# Fitting a minibinder to the strands of an S24/S26 peptidase domain

A surface built from strands poses a mixed chemical problem. Its exposed nonpolar side chains invite burial, while its backbone edges and charged groups need polar partners if they are to give up water. The target here was a peptidase S24/S26A/S26B/S26C domain-containing protein from Actinomycetes, and the binder was an 83-residue minibinder with an N-terminal loop and three helices.

Target sequence: MRFFAARVSGPSMVPTLRSGDLILARRTTSARPGDVVVARFRSRPDLLVVKRVVRAEAGGWWLVSDNGLTSDDSRAYGVADVVGRVIARYWPSPRSVMRHKGTGVTEP

Starting binder: QENEVQIDQFDFDPANSNDPNPELHRMVREFIQVFNAASSKEQKKLLKKIKKKLRKKLKKGDYKGKVHFVEKVIEIIMKALEQ

The two are predicted to dock like this:
């Protein structure tokens, strides 16, 4: 099983993750709706981002920011490929990063 | 293929030169490199050995603030391996 550590930059995952947070992720290319993931948008392959999975789409994933004031996610960049699933923040304080369980799935 | 090599040396923030805890980030990355290189059978043994060494350092007080966070990373990985 393979893991990686990363540092969060920018406000897009507030309040779940904040700029400067040190996170631990499990390396994987698969995800479920509600997972927090490290990913690459296919339209911006040089950039790694942290976002939340909404759904599978076009052989990849549709991702959104947790911060409702931002839209620097699939709404702007389209489909992404998952690199890892965020498990926890370990600094500034250790905390599990939870999958959001959907309450209503009305559209594909 | 080049993306797989670079992923083990993440730097998410090219615009931010201030790492709030660069020593901790380095320590955790170094541990993860060693852990990822181990076989599945050896990974559980490695976690137990390193956790034991870190607890000894905690008792001495030499790395109290950083050792605590590394120990938590190890506990998180140990839980993930049990699933």
């Amino acid at each position: 099983m393979r893991f990686f550590a990363a540092r969060v930059s920018g406000p897009s995952m507030v309040p779940t993750l904040r700029s400067g947070d040190l996170i631990l992720a499990r390396r994987t290319t698969s995800a479920r709706p509600g997972d927090v993931v490290v990913a690459r948008f296919r339209s911006r392959p040089d950039l790694l981002v942290v976002k939340r999975v909404v759904r599978a789409e076009a052989g990849g994933w549709w991702l959104v920011s947790d911060n409702g004031l931002t839209s620097d996610d699939s709404r702007a960049y389209g489909v992404a490929d998952v690199v890892g699933r965020v498990i926890a923040r370990y600094w500034p304080s250790p905390r599990s990063v939870m999958r959001h369980k959907g309450t209503g799935v009305t559209e594909p | 293929q080049e993306n797989e090599v670079q992923i083990d040396q993440f730097d998410f923030d090219p615009a931010n030169s201030n790492d709030p805890n660069p020593e901790l980030h380095r320590m955790v990355r170094e541990f993860i490199q060693v852990f990822n290189a181990a076989s599945s059978k050896e990974q559980k043994k490695l976690l137990k050995k390193i956790k034991k060494k870190l607890r000894k350092k905690l008792k001495k007080g030499d790395y109290k603030g950083k050792v605590h966070f590394v120990e938590k990373v190890i506990e998180i990985i140990m839980k993930a391996l049990e699933q």

All structures and binding effects were model predictions, and experiments might show something different. Each step mutated the binder and was compared with the working design, the best one up to that point.

## Helix 1 and the target's N-terminal strand

In the first step, once N36S+L81I was introduced, the binder became a much weaker one by prediction. Binder N36, in helix 1, had rested against target R2 and hydrogen-bonded to the backbone of target F3. Serine kept that bond but touched target M1 instead, while binder residue 81, in helix 3, moved from target M1 to F3. The pose shifted, and binder F10, P20 and L24 each lost a contact. Keeping the hydrogen bond was apparently not enough.

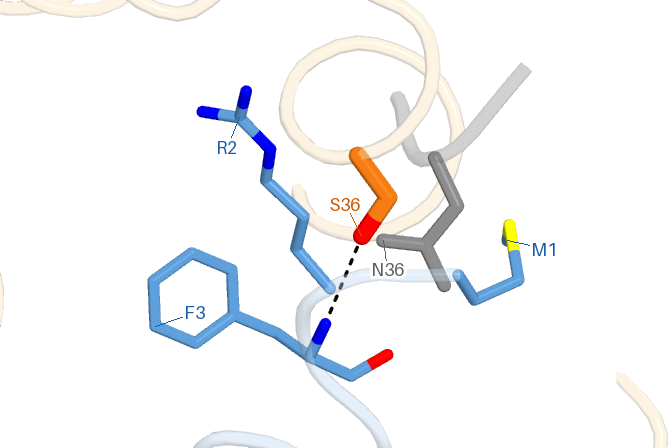
N36S beside target M1, R2 and F3, with the old side chain gray, the new one orange and target residues blue. These views use one predicted model apiece and draw its polar contacts as dashes; some don't hold up in repeat predictions, and the text doesn't count them.

The F12Y+N36D variant was thought to leave the binder far less able to bind. Binder F12, in the loop, had lain against target R7 and L48, but the variant could not be placed reliably, so its contacts were unknown. Aspartate lacks asparagine's side-chain hydrogen-bond donor, which may have mattered, though the tyrosine could also have been responsible.

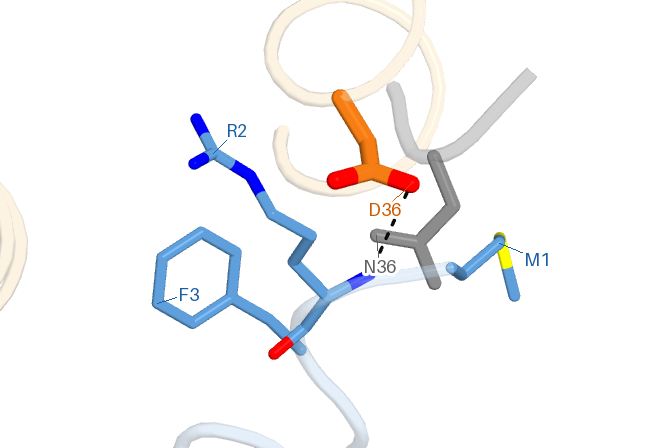
N36D with target M1, R2 and F3.

## The aromatic patch and the binder's loop

Predicted binding, given L24M+F35Y+K72P, dropped. Binder L24, in helix 1, had covered target Y90 and W91, whereas methionine only grazed target Y90 and P94 in a shifted pose. Binder residues 35 and 72 still met target F3 and P94, respectively. Poorer cover of the aromatic pair was one plausible cost, and a proline straining helix 3 was another.

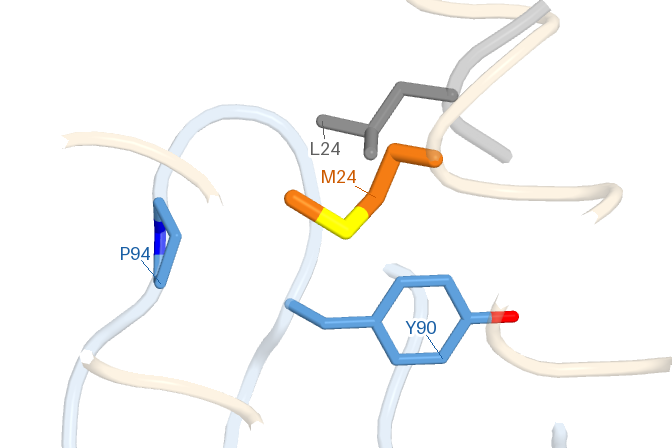
L24M near target Y90 and P94, with the old binder superimposed on the new pose.

The computed consequence of F10W+H25I was roughly preserved binding. As the pose shifted, binder residue 10 left target L48 and spread its larger ring over target A5, A6, R7 and L22. Binder H25, in helix 1, had touched target A5, A6 and L22 and hydrogen-bonded to Y90; isoleucine kept only L22. Gains and losses may have cancelled, and the working design stayed unchanged.

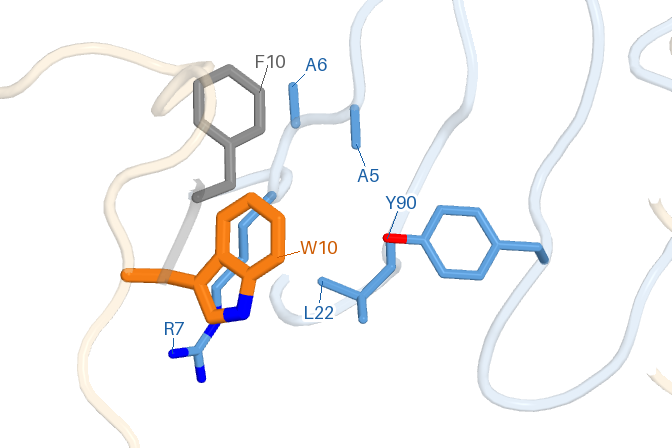
F10W with target A5, A6, R7, L22 and Y90, the old binder overlaid on the new pose.

Relative to the working design, F10L+N18Q+V28Y seemed in the model to disfavor complex formation strongly. Binder F10 had touched target L48, N18 had brushed target R7, and V28 had sat against target Y90. No dependable pose emerged for the variant. A tyrosine might have crowded the space valine occupied, but no single mutation could be blamed.

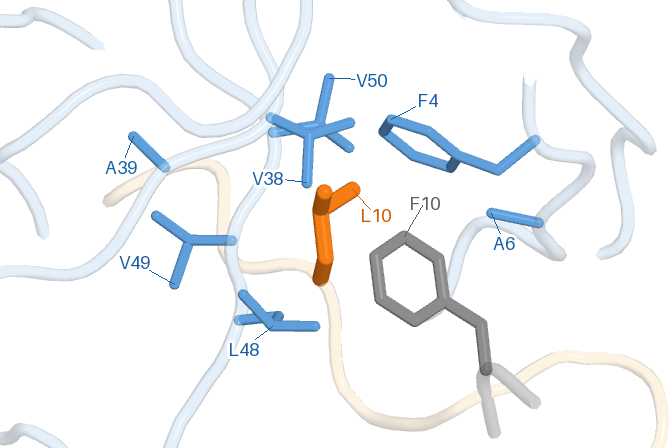
F10L, with the variant placed on the earlier pose, among target F4, A6, V38, L48 and V50.

## Helix 3 and the neighboring surfaces

Once Q9D+D13K+A80E was introduced, the binder became a tighter one by prediction. Binder A80, in helix 3, had touched only target F3. In a shifted pose, glutamate reached along target M1, F3, R26 and I87 and formed salt bridges with target R26 and R85. Its methylenes suited the nonpolar surface and its carboxylate suited the arginines. Neither D9 nor K13 in the binder's loop held a steady contact, although D13 had touched target S9. Glutamate was thus the likeliest contributor, though it was not tested alone. All three mutations entered the working design.

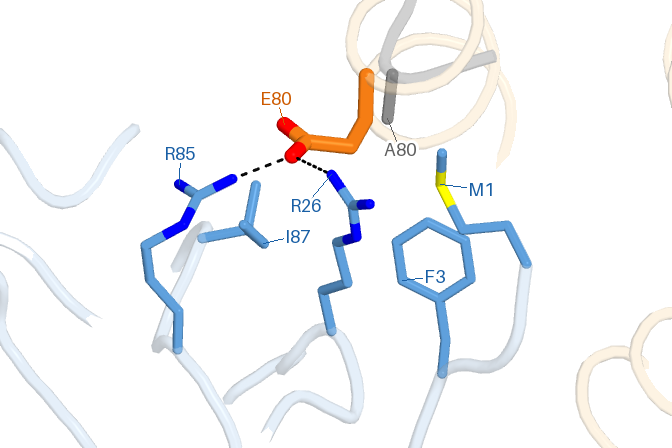
A80E among target M1, F3, R26, R85 and I87.

The F12N+N21A variant was expected to leave the binder better able to bind. Binder residue 12 by now had no steady contact as either phenylalanine or asparagine, and A21 touched target W91 as N21 had. The visible gains lay elsewhere: the pose shifted, and binder N3 and E4 hydrogen-bonded to the backbone of target L48, with E4 also reaching target S12. Alanine may have stabilized helix 1, and losing a spare aromatic ring may have let the loop settle. Both mutations were carried forward.

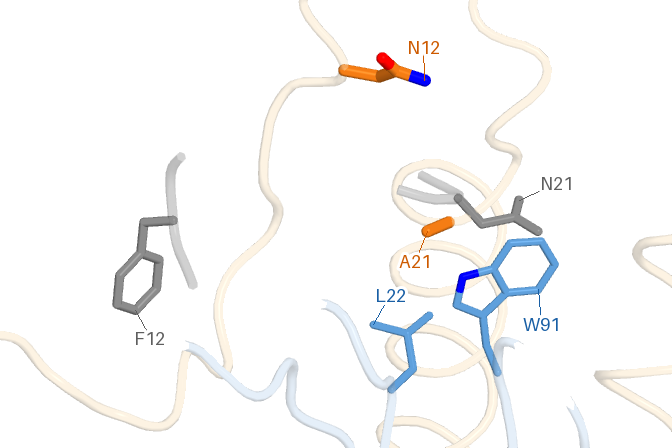
N21A and F12N, shown with target L22 and W91.

Modelled binding, given F10L+L81Y, fell. Binder residue 10 still lay against target R7, and residue 81 against target M1, so the contacts did not explain the loss. A flat ring can stack on arginine in a way leucine cannot, but the added bulk at 81 was also a candidate.

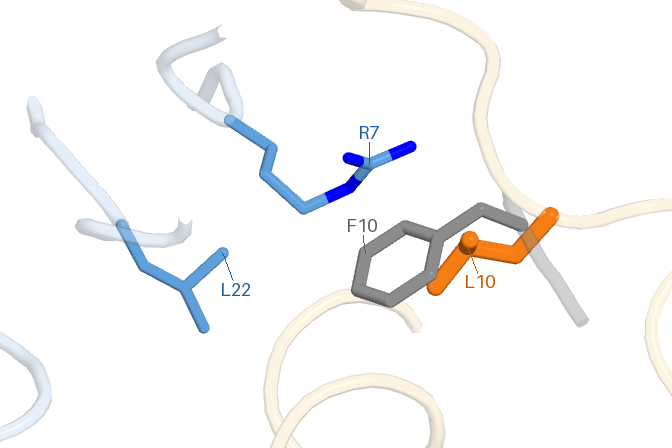
F10L beside target R7 and L22.

## The binder's N-terminus and the central strands

The predicted consequence of E2D+I7G was essentially preserved binding. Binder E2 had skimmed target L47 and binder I7 had packed against target F4 and L48; neither replacement kept a steady contact. Binder N3 and E4 also lost hydrogen bonds to the target backbone, while binder V5 gained target V49. These particular loop contacts appeared dispensable, but the mutations were not kept.

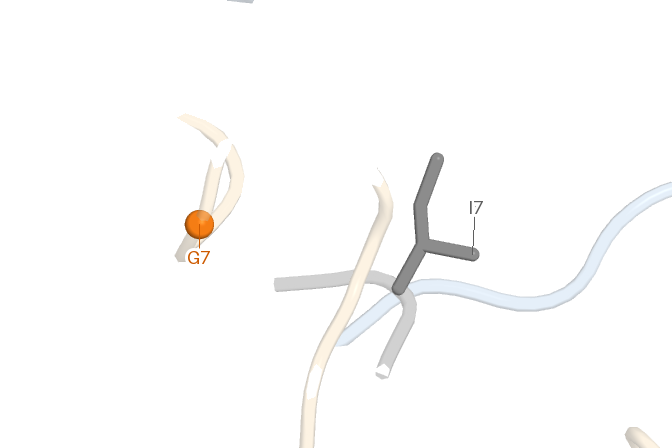
I7G, with the old binder overlaid on the new pose and no target residue close enough to draw.

Relative to the working design, I32L+Y63S seemed to leave predicted complex formation about the same. Leucine in helix 1 covered target F3, F4 and A5 just as isoleucine had, suggesting that nonpolar bulk mattered more than branching. Binder residue 63 had no steady target contact in either form. Neither mutation was retained.

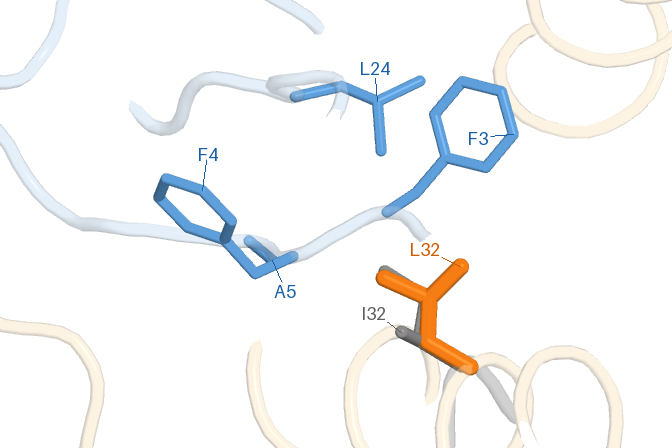
I32L against target F3, F4, A5 and L24.

Once V5T+V73R+E80L was introduced, the binder became a far weaker one in the model. Binder V5 had nestled among target V38, L48 and V50, with a backbone hydrogen bond to L48. Threonine kept V50 but bonded to target S9 and S12 in a shifted pose. Binder V73 had covered target L24 and Y90, whereas arginine lay along target Y90, W91 and P94 and bonded to the P92 backbone. Binder L80 touched only target L24, and both of glutamate's salt bridges were gone. The new polar contacts apparently could not repay the lost burial and charge pairing.

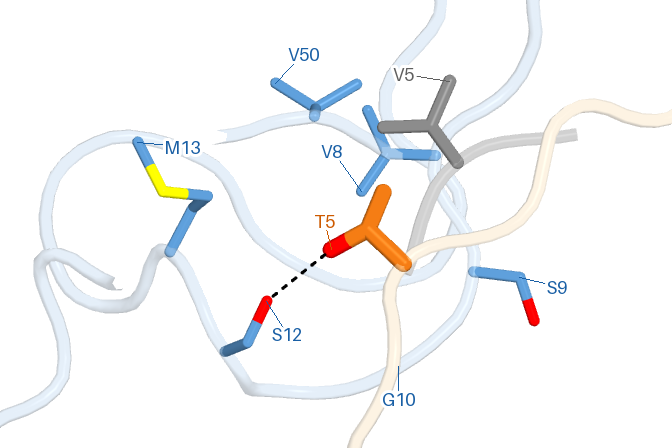
V5T near target V8, S9, S12 and V50, with the old binder superimposed on the new pose.

The Q1D+L81I variant was predicted to leave the binder about as able to bind as before, and was not adopted. Binder Q1 had rested on target L47, while aspartate made only glancing contact with target R44, L47 and Y77. Binder I81 touched target M1 as leucine had. This tolerance pointed toward N36S as the cost in the first step, although the background had since changed.

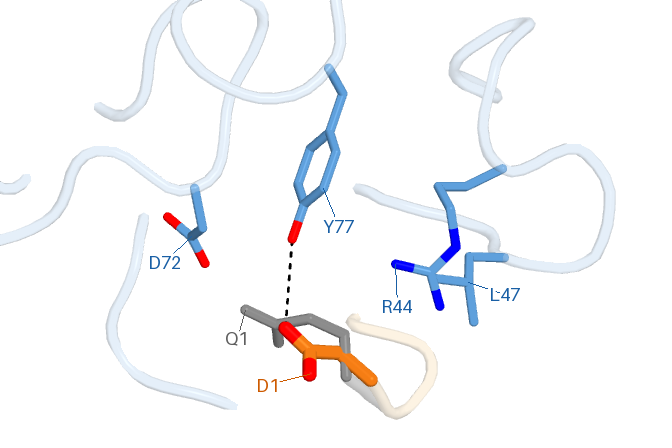
Q1D near target R44, L47, D72 and Y77.

Computed binding, given Q6E+D11S+L81I, stayed level. Binder residue 6 kept its backbone pairing with target R7 and traded a hydrogen bond to that arginine for a salt bridge. Binder residue 11 remained without a steady contact, and I81 again met target M1. A salt bridge on an exposed loop may gain little against competing water. The working design was unchanged.

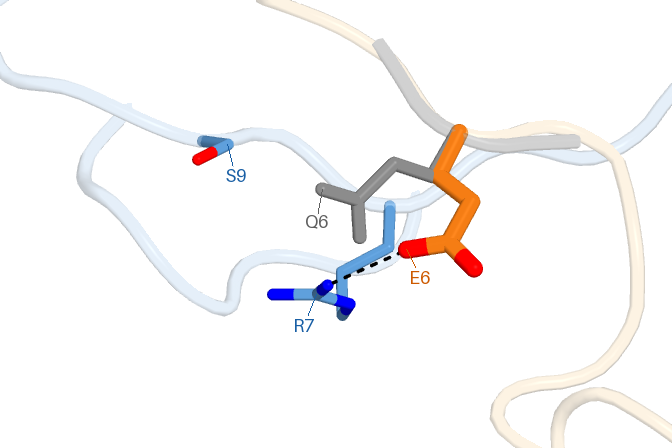
Q6E with target R7 and S9.

## Along the face of helix 3

The modelled consequence of F69E+E80F was greatly weakened binding. Binder F69 had spanned target W91, P92 and P94, but glutamate touched only P94. Binder F80 still covered target F3, R26 and I87 and added M1, yet could form no salt bridges. The exchange put charge on a nonpolar patch and removed it from a basic one, and either could have been costly.

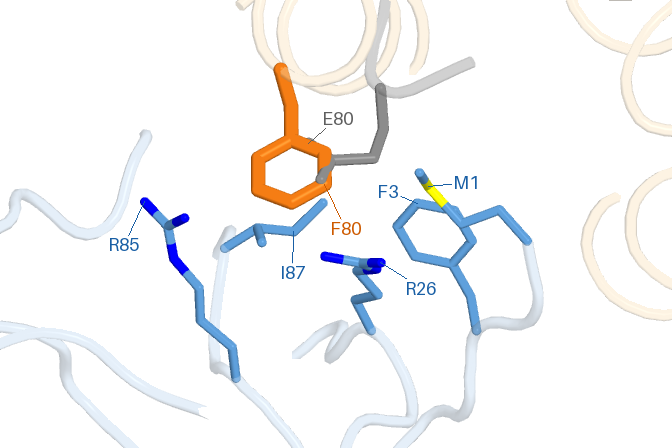
E80F among target M1, F3, R26, R85 and I87.

Relative to the working design, F69H+E80R was predicted to disfavor complex formation sharply. Histidine at binder position 69 kept target W91 and P94 and hydrogen-bonded to the P92 backbone. Binder R80 touched target I87 but brought positive charge close to target R85, probably replacing attraction with repulsion. Every variant lacking the glutamate since its arrival had fared much worse, though each also carried another mutation.

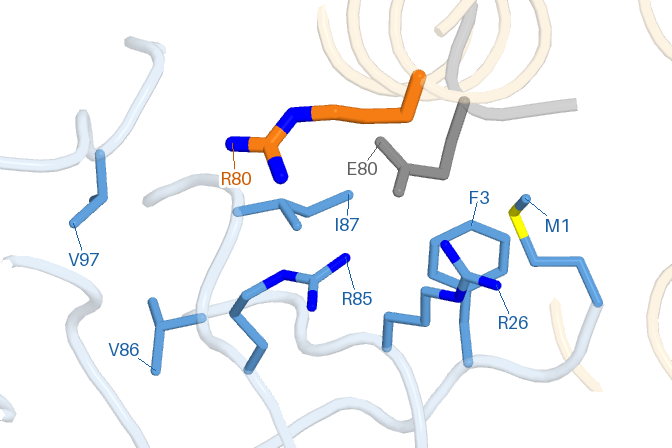
E80R with target F3, R26, R85 and I87.

Once F35L+F69W was introduced, the binder became much weaker by prediction. Binder L35 still touched target F3, and binder W69 extended phenylalanine's contacts to include target Y90 and S93. The contacts gave no clear reason for the loss. Leucine may have covered the target's ring less well, or tryptophan may have fitted awkwardly despite touching more.

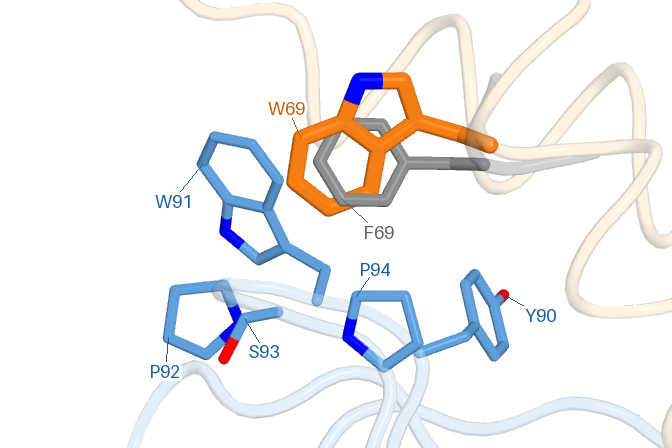
F69W along target Y90, W91, P92, S93 and P94.

## The complete interface

The best design overall carried Q9D+F12N+D13K+N21A+A80E. It was predicted to bind far better than the starting binder, with a confidently modelled interface.

Final binder: QENEVQIDDFDNKPANSNDPAPELHRMVREFIQVFNAASSKEQKKLLKKIKKKLRKKLKKGDYKGKVHFVEKVIEIIMKELEQ

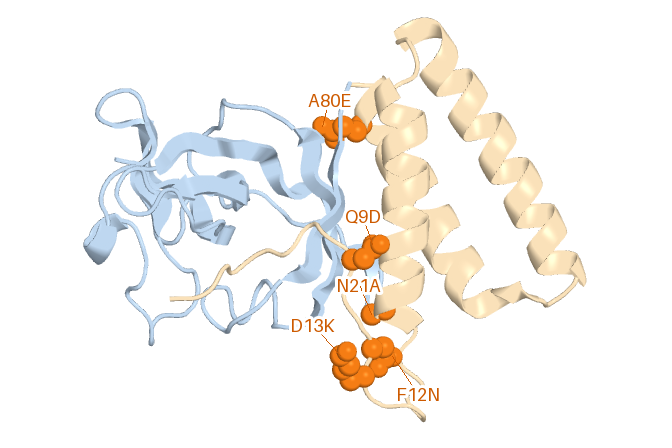
The final complex, with the target pale blue, the binder pale orange and side chains that differ from the start as orange spheres.

The predictions favored a nonpolar helical face with well-placed polar anchors. Binder F35 and either isoleucine or leucine at 32 covered the target's N-terminal strand around F3. Binder L24, V28, F69 and V73 covered the patch running from target Y90 to P94, with alanine at 21 beside target W91. The favored anchors were glutamate at binder position 80, facing target R26 and R85, and asparagine at 36, bonding to the target F3 backbone.

In the binder's loop, the predictions favored backbone pairing through residues 4 to 6, valine at 5 and an aromatic ring at 10. Positions 1, 2, 6, 7 and 11 tolerated the substitutions tried, as did 81 with isoleucine. The changes to avoid, all judged in combination with others, were a nonpolar or positive residue at 80, serine or aspartate at 36, charge at 69 or 73, proline at 72, and any tested replacement of F35 or F69, even one that touched more of the target.